# Substitutions in a minibinder against a gamma carbonic anhydrase family protein

Target, a gamma carbonic anhydrase family protein from Thermoplasmata: MWPQSFKTSFSFHPHESRRENLYISPTASVIGDVTLGSQCSIWEHAALRGDINTIEIGDGSNIQDCCVVHASPGHPVSIGKNVSVGHGAIVHGATVEDDCIIGINATVLDGAHIERGSIIAAGAVVVPGMHVPAHSLVAGVPGKVIREDEGMMKAITENAEIYRKLAERYLKGELE

Starting design, a 68-residue minibinder: HEMSEEEELEEMLIKNEFLNQALVVVASDGVDDEDIDELIERVEERAKKHPSDFYDFILDLLKDVRNS

The two are predicted to dock like this:
């Protein structure tokens, strides 16, 4: 017997979603148990599917065009504050702490843990269970830490601010 | 000189473009030194008009790849 919620029946359930300046593109799909913080933005054709496990995304984070956020049994998704998830990236069953960049077309897999202030370069694959220490730059397939640099924080926080400001303009209708 | 809202948006988008290009360069084996140098020149030109720790970081990444 299929549960009634086989949905056709999963729908967006933001536990605290009434926060200000939340932008969700009309072409994005946000399904199931997804919690979005304030000032988050979810862009064109992104898919966030909280059906198998939960997805939590902290304040001020952006999920860019064509991203996939999904989870596995035993591996929920937790994305912290001020995280930028680049165009076409996949975050699957992983923990991304505050103030990170997941580069364009990067893939972050089940059980990976990306500590604060880290950048995953474009197209990199963070393999299952990989632990990325704070302030790390990861590149390649499979991903390797190629640099540690606390100075990345300035670029990371400014990039997140860029997306918050862009989303704010979309919410006001200034860019349509 | 204060930037208009339109100029501010343009600057934000330029910064985002350069960051994305730099992260591709970091990830790639096959970007010719000449193409990296051209990107460095473009970022340096923009940084002269709009000095920023953001551009300083981008340049540091690109030059590190160039000199490895």
């Amino acid at each position: 017997m299929w549960p009634q919620s086989f949905k056709t029946s999963f729908s967006f359930h933001p536990h605290e979603s009434r926060r200000e300046n939340l932008y969700i593109s009309p072409t994005a799909s946000v399904i199931g148990d997804v919690t979005l913080g304030s000032q988050c933005s979810i862009w064109e054709h992104a898919a966030l599917r909280g059906d198998i496990n939960t997805i939590e995304i902290g304040d001020g984070s952006n999920i860019q065009d064509c991203c996939v956020v999904h989870a596995s049994p035993g591996h929920p998704v937790s994305i912290g504050k001020n995280v930028s998830v680049g165009h076409g990236a996949i975050v699957h069953g992983a923990t991304v702490e505050d103030d990170c960049i997941i580069g364009i077309n990067a893939t972050v897999l089940d059980g990976a843990h990306i500590e604060r202030g880290s950048i995953i370069a474009a197209g990199a694959v963070v393999v299952p269970g990989m632990h990325v220490p704070a302030h790390s730059l990861v590149a390649g397939v499979p991903g390797k830490v190629i640099r540690e640099d606390e100075g990345m924080m300035k670029a990371i926080t400014e990039n997140a601010e860029i997306y918050r400001k862009l989303a704010e303009r979309y919410l006001k209708g200034e860019l349509e | 000189h204060e930037m208009s809202e339109e100029e501010e948006l343009e600057e934000m988008l330029i910064k985002n473009e350069f960051l994305n290009q730099a992260l591709v360069v970091v990830a790639s084996d096959g970007v010719d030194d000449e193409d990296i140098d051209e990107l460095i020149e473009r970022v340096e030109e923009r940084a002269k008009k709009h000095p920023s720790d953001f551009y300083d970081f981008i340049l540091d990444l690109l030059k590190d790849v160039r000199n490895s």

The target site combines a helical stretch from G151 to R169 with neighbouring strands and loops, including I101, I104, A122 and R147. Every structure and outcome here is computed rather than measured, so each verdict on binding is a prediction.

Each trial makes substitutions in the working design, the best binder so far. At first this is the starting design, which has no reliable modelled position on the target.

## Trial 1: L9E, F54H and D60A

Would the binder bind better or worse after L9E, F54H and D60A?

Prediction: Worse, apparently. L9 lies in the binder's first helix, and F54 and D60 in its third. Neither version docks convincingly, so contacts cannot explain the decline. All three substitutions are dropped.

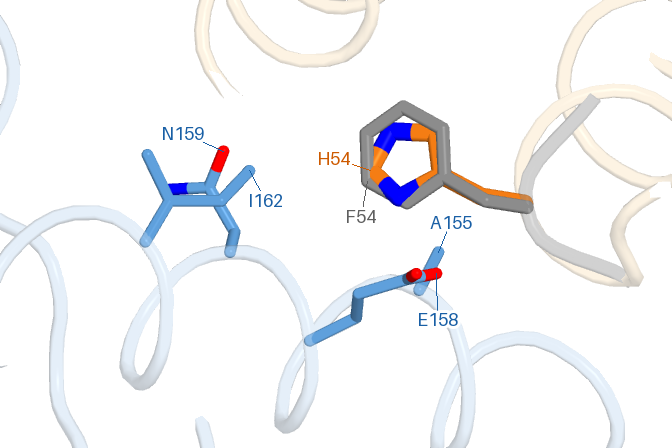
F54H near target A155, E158, N159 and I162, with the old side chain gray, the new one orange and target residues blue. Here and below, any dashes link polar atoms that lie close in one sampled model; the text follows the consensus of the predictions, so the two can differ.

## Trial 2: E5I and L23G

Would you expect E5I and L23G to help this binder engage the target?

Prediction: No, they should hinder engagement. The first helix loses a charge and gains a glycine, which generally destabilizes helices. With placement still uncertain, the cause is unknown. Neither is kept.

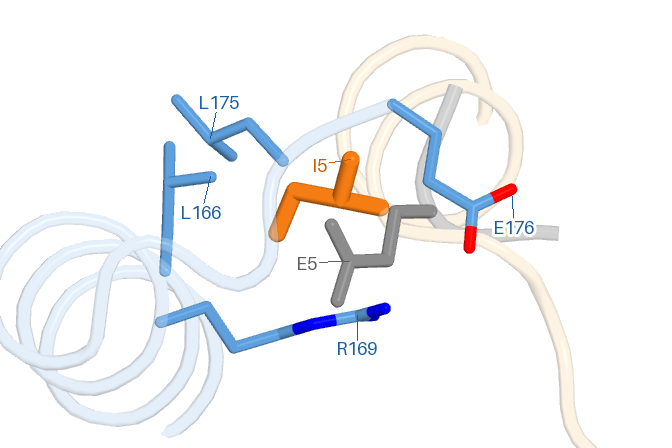
E5I near target L166, R169 and L175, with the old binder laid onto the new pose.

## Trial 3: E8Y

Does E8Y weaken the interaction between the binder and the target?

Prediction: Yes, it weakens the interaction. An aromatic ring replaces an acid in the first helix, but neither model offers trustworthy contacts to compare. E8 stays.

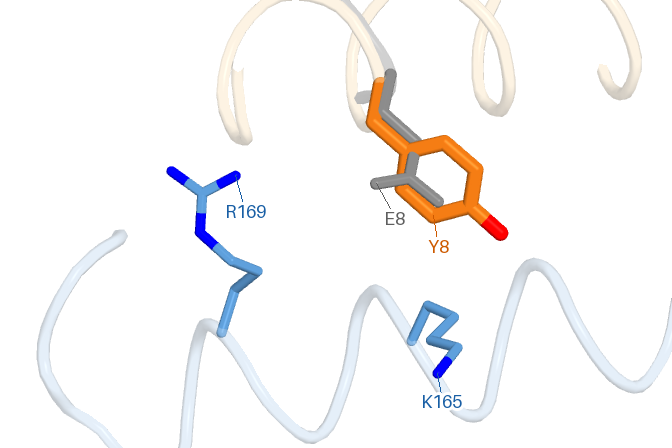
E8Y near target K165 and R169.

## Trial 4: F57V

Would the binder bind better or worse after F57V?

Prediction: Far better. The binder now takes up a defined position, with V57 in its third helix resting against target A155. A compact valine plausibly lets the helices approach where phenylalanine is too bulky. F57V enters the working design.

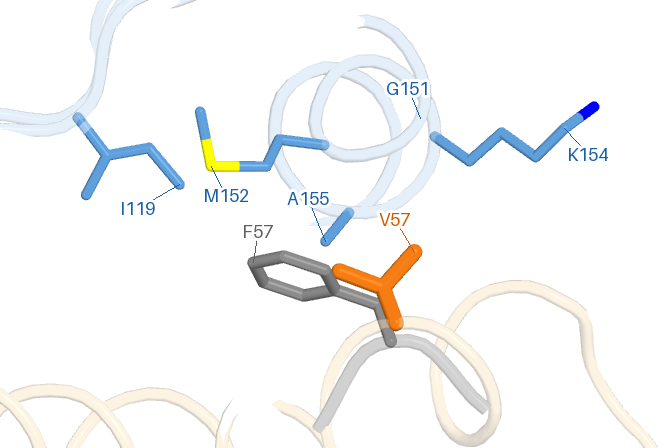
F57V near target I119, M152 and A155.

## Trial 5: L19Q

Would you expect L19Q to help this binder engage the target?

Prediction: No, it should greatly hinder engagement. L19, in the first helix, lies against target N159; with glutamine, the binder has no dependable placement. A polar amide may be costly to bury here. L19 stays.

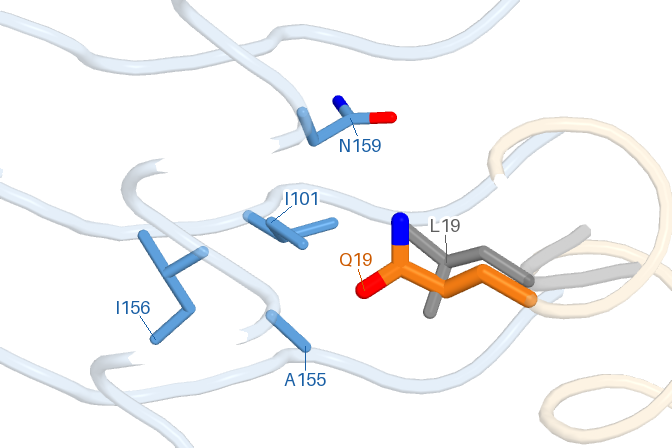
L19Q near target I101, A155 and N159.

## Trial 6: E5K, M12I and V57M

Do E5K, M12I and V57M weaken the interaction?

Prediction: Yes, severely. Beforehand, binder E5 makes a backbone hydrogen bond to target R169, M12 touches target I162 and K165, and V57 meets target A155. Afterwards the docking is unreliable. Lysine could ease repulsion from nearby target E174, but might itself be repelled by R169, while methionine may crowd position 57. No single culprit is identifiable, and all three are discarded.

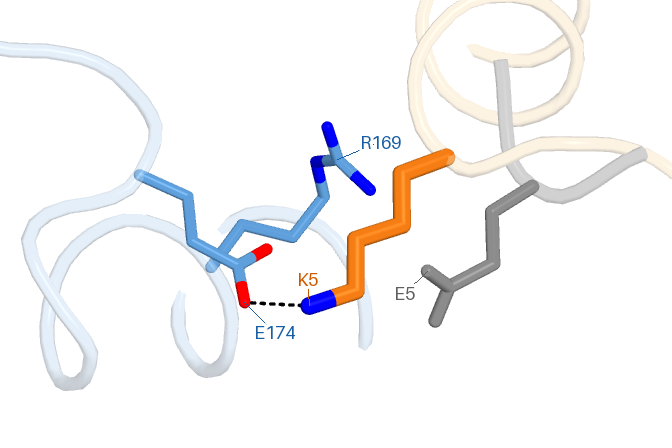
E5K near target R169 and E174.

## Trial 7: A27E and K63R

Would the binder bind better or worse after A27E and K63R?

Prediction: Better. In the first helix, A27 touches target A122. Glutamate keeps that contact, reaches target A124 and hydrogen bonds to the backbone of target G140. Position 63 makes no lasting contact either way, which suggests E27 matters more, though the trial cannot separate them. Both carry forward.

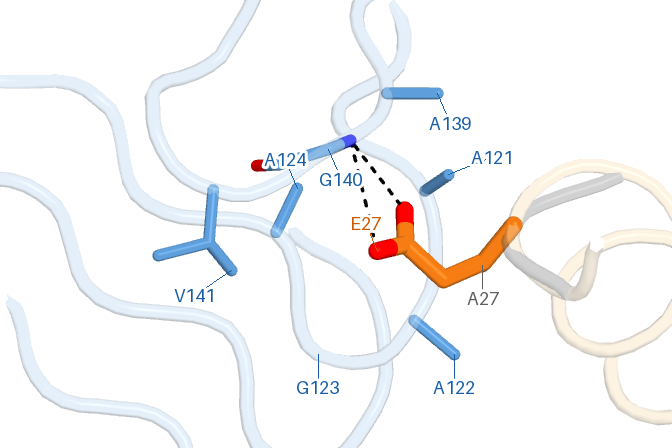
A27E near target A122, A124 and G140.

## Trial 8: M12Q

Would you expect M12Q to help this binder engage the target?

Prediction: No, it should hinder engagement considerably. M12, in the first helix, spans target I162 and K165, whereas glutamine retains only I162. Methionine's flexible, nonpolar chain probably suits isoleucine and the hydrocarbon stem of lysine better than an amide does. M12 stays.

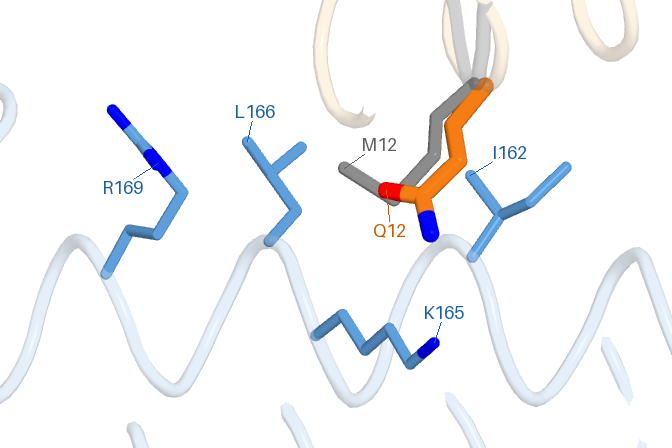
M12Q near target I162 and K165.

## Trial 9: N16M and N20L

Do N16M and N20L weaken the interaction?

Prediction: Yes, greatly. In the first helix, N16 hydrogen bonds to target N159 and N20 sits against target I104. With both amides replaced by larger nonpolar groups, the binder no longer settles into a credible position. Either could be responsible, and neither is kept.

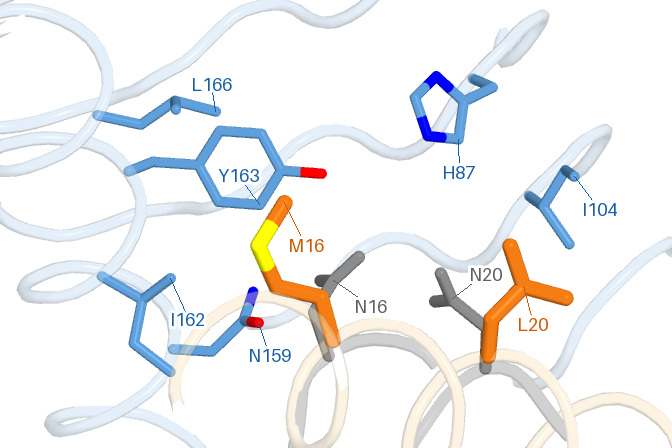
N16M and N20L near target I104, N159, I162 and Y163.

## Trial 10: L9F and L19Q

Would the binder bind better or worse after L9F and L19Q?

Prediction: Much worse. Binder L9 leans on target R169, and L19 on target I101 and N159; the variant has no convincing placement. L19Q alone does similar damage in trial 5, so this says little about phenylalanine at position 9. Both leucines stay.

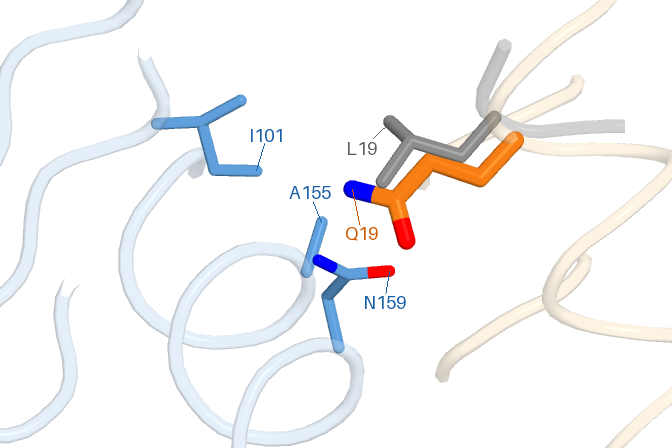
L19Q near target I101, A155 and N159.

## Trial 11: N16L and R46Q

Would you expect N16L and R46Q to help this binder engage the target?

Prediction: Yes, they should help. Position 16 trades its hydrogen bond to target N159 for packing against target I162 and Y163, a nonpolar surface that plausibly suits leucine. The gain comes despite binder E8 losing its salt bridge to target K165. Position 46, in the second helix, has no persistent contact, although an indirect contribution is possible. Both join the working design.

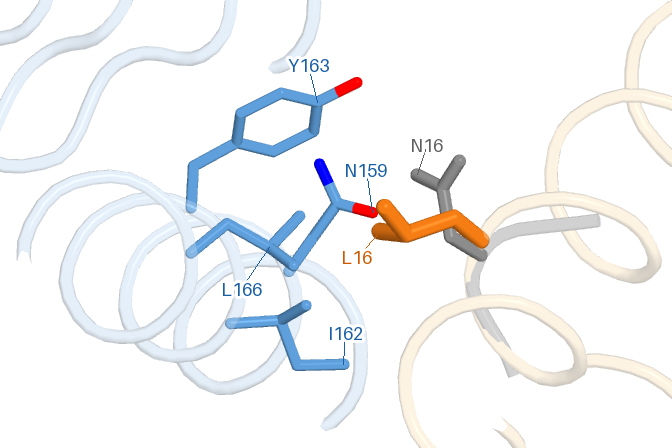
N16L near target N159, I162 and Y163.

## Trial 12: E2N, L19M and D60S

Do E2N, L19M and D60S weaken the interaction?

Prediction: No, the interaction tightens. Binder D60 forms a salt bridge with target R147 but sits near the like charge of target D149. Serine removes that repulsion and hydrogen bonds to R147, including through backbone. Position 19 stays nonpolar, shifting from target N159 to I101, and binder V57 gains target M152. Position 2, in a loop, has no regular contact. Credit cannot be divided, and all three are kept.

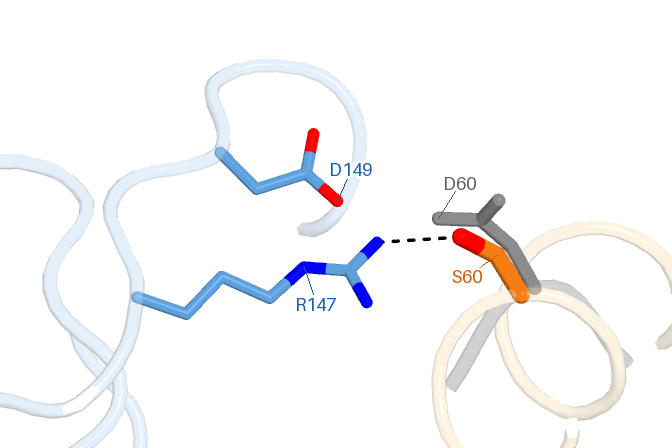
D60S near target R147 and D149.

## Trial 13: L9I and L16R

Would the binder bind better or worse after L9I and L16R?

Prediction: Far worse. Binder I9 packs against target R169, which L9 only grazes, and E27 picks up target A139. However, R16 keeps target Y163 while losing I162. Binder E5 also loses its hydrogen bond to target R169, and V26 its contact with target A121. A charge on the nonpolar patch is a likely cause, though not an isolated one. Both substitutions are dropped.

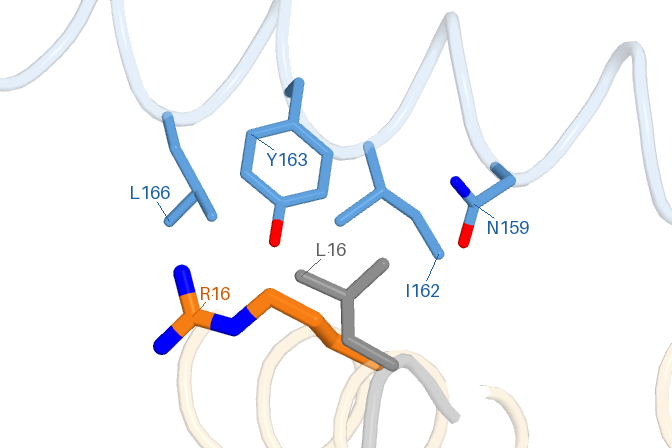
L16R near target I162, Y163 and L166.

## Trial 14: E27G

Would you expect E27G to help this binder engage the target?

Prediction: Yes, it should help. Glycine gives up glutamate's packing and its hydrogen bond to target G140, merely brushing target A121, A122 and A139. Meanwhile binder V24 gains contact with target A122. Removing the side chain may let the helix settle against this loop, so the glutamate's contacts appear dispensable. G27 carries forward.

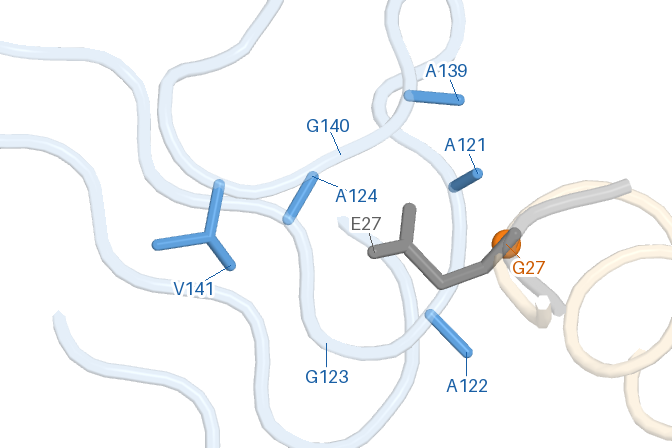
E27G near target A121, A122, A139 and G140.

## Trial 15: F54Q, V57I and D64S

Do F54Q, V57I and D64S weaken the interaction?

Prediction: Yes, sharply. All three lie in the third helix. F54 covers target A155, E158 and N159, but glutamine misses N159. Isoleucine adds target G151 to valine's contacts, while serine forfeits D64's salt bridge to target R147. Binder M19 also loses target I101. The lost ring, lost charge or extra bulk could each contribute. None is kept.

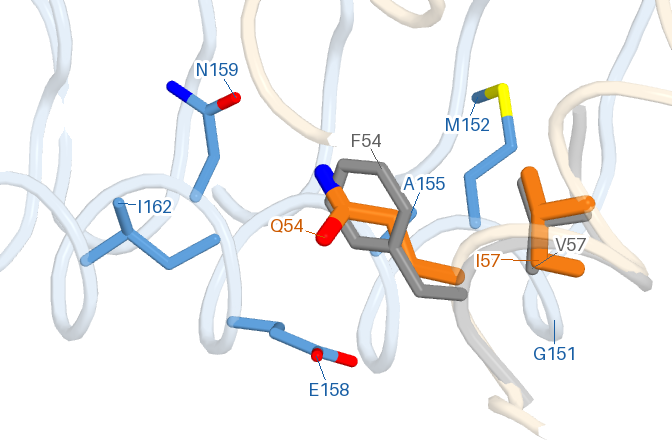
F54Q and V57I near target G151, M152, A155, E158 and N159.

## The resulting design

The best design overall comes from trial 14 and carries E2N, N16L, L19M, E27G, R46Q, F57V, D60S and K63R. It docks confidently and is predicted to bind far better than the start.

Final sequence: HNMSEEEELEEMLIKLEFMNQALVVVGSDGVDDEDIDELIERVEEQAKKHPSDFYDVILSLLRDVRNS

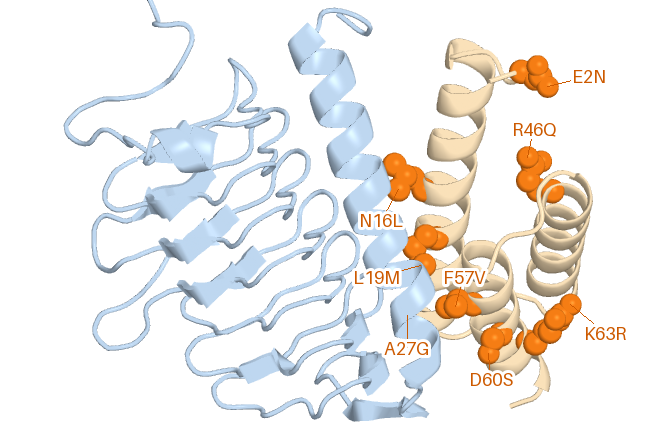
The whole final complex, with the target pale blue, the binder pale orange and side chains that differ from the start as orange spheres.

## What this target wants

The predictions favor a first helix presenting nonpolar side chains: M12 against target I162 and K165, L16 against target I162 and Y163, and M19 against target I101. Binder L9, L13, L23, V24 and V26 extend this surface, with N20 against target I104 and glycine preferred at position 27.

On the third helix, they favor a compact valine at 57 against target M152 and A155, beside the aromatic F54. Neutral S60 bonds to target R147 without repelling D149. In the final model, binder E8, K15, D53 and D64 form salt bridges with target R169, E158, K154 and R147, respectively.

The clearest things to avoid are glutamine at 12 or 19 and phenylalanine at 57. Arginine at 16, leucine at 20, methionine or isoleucine at 57, and loss of F54 or D64 are also suspect, though they appear only alongside other substitutions.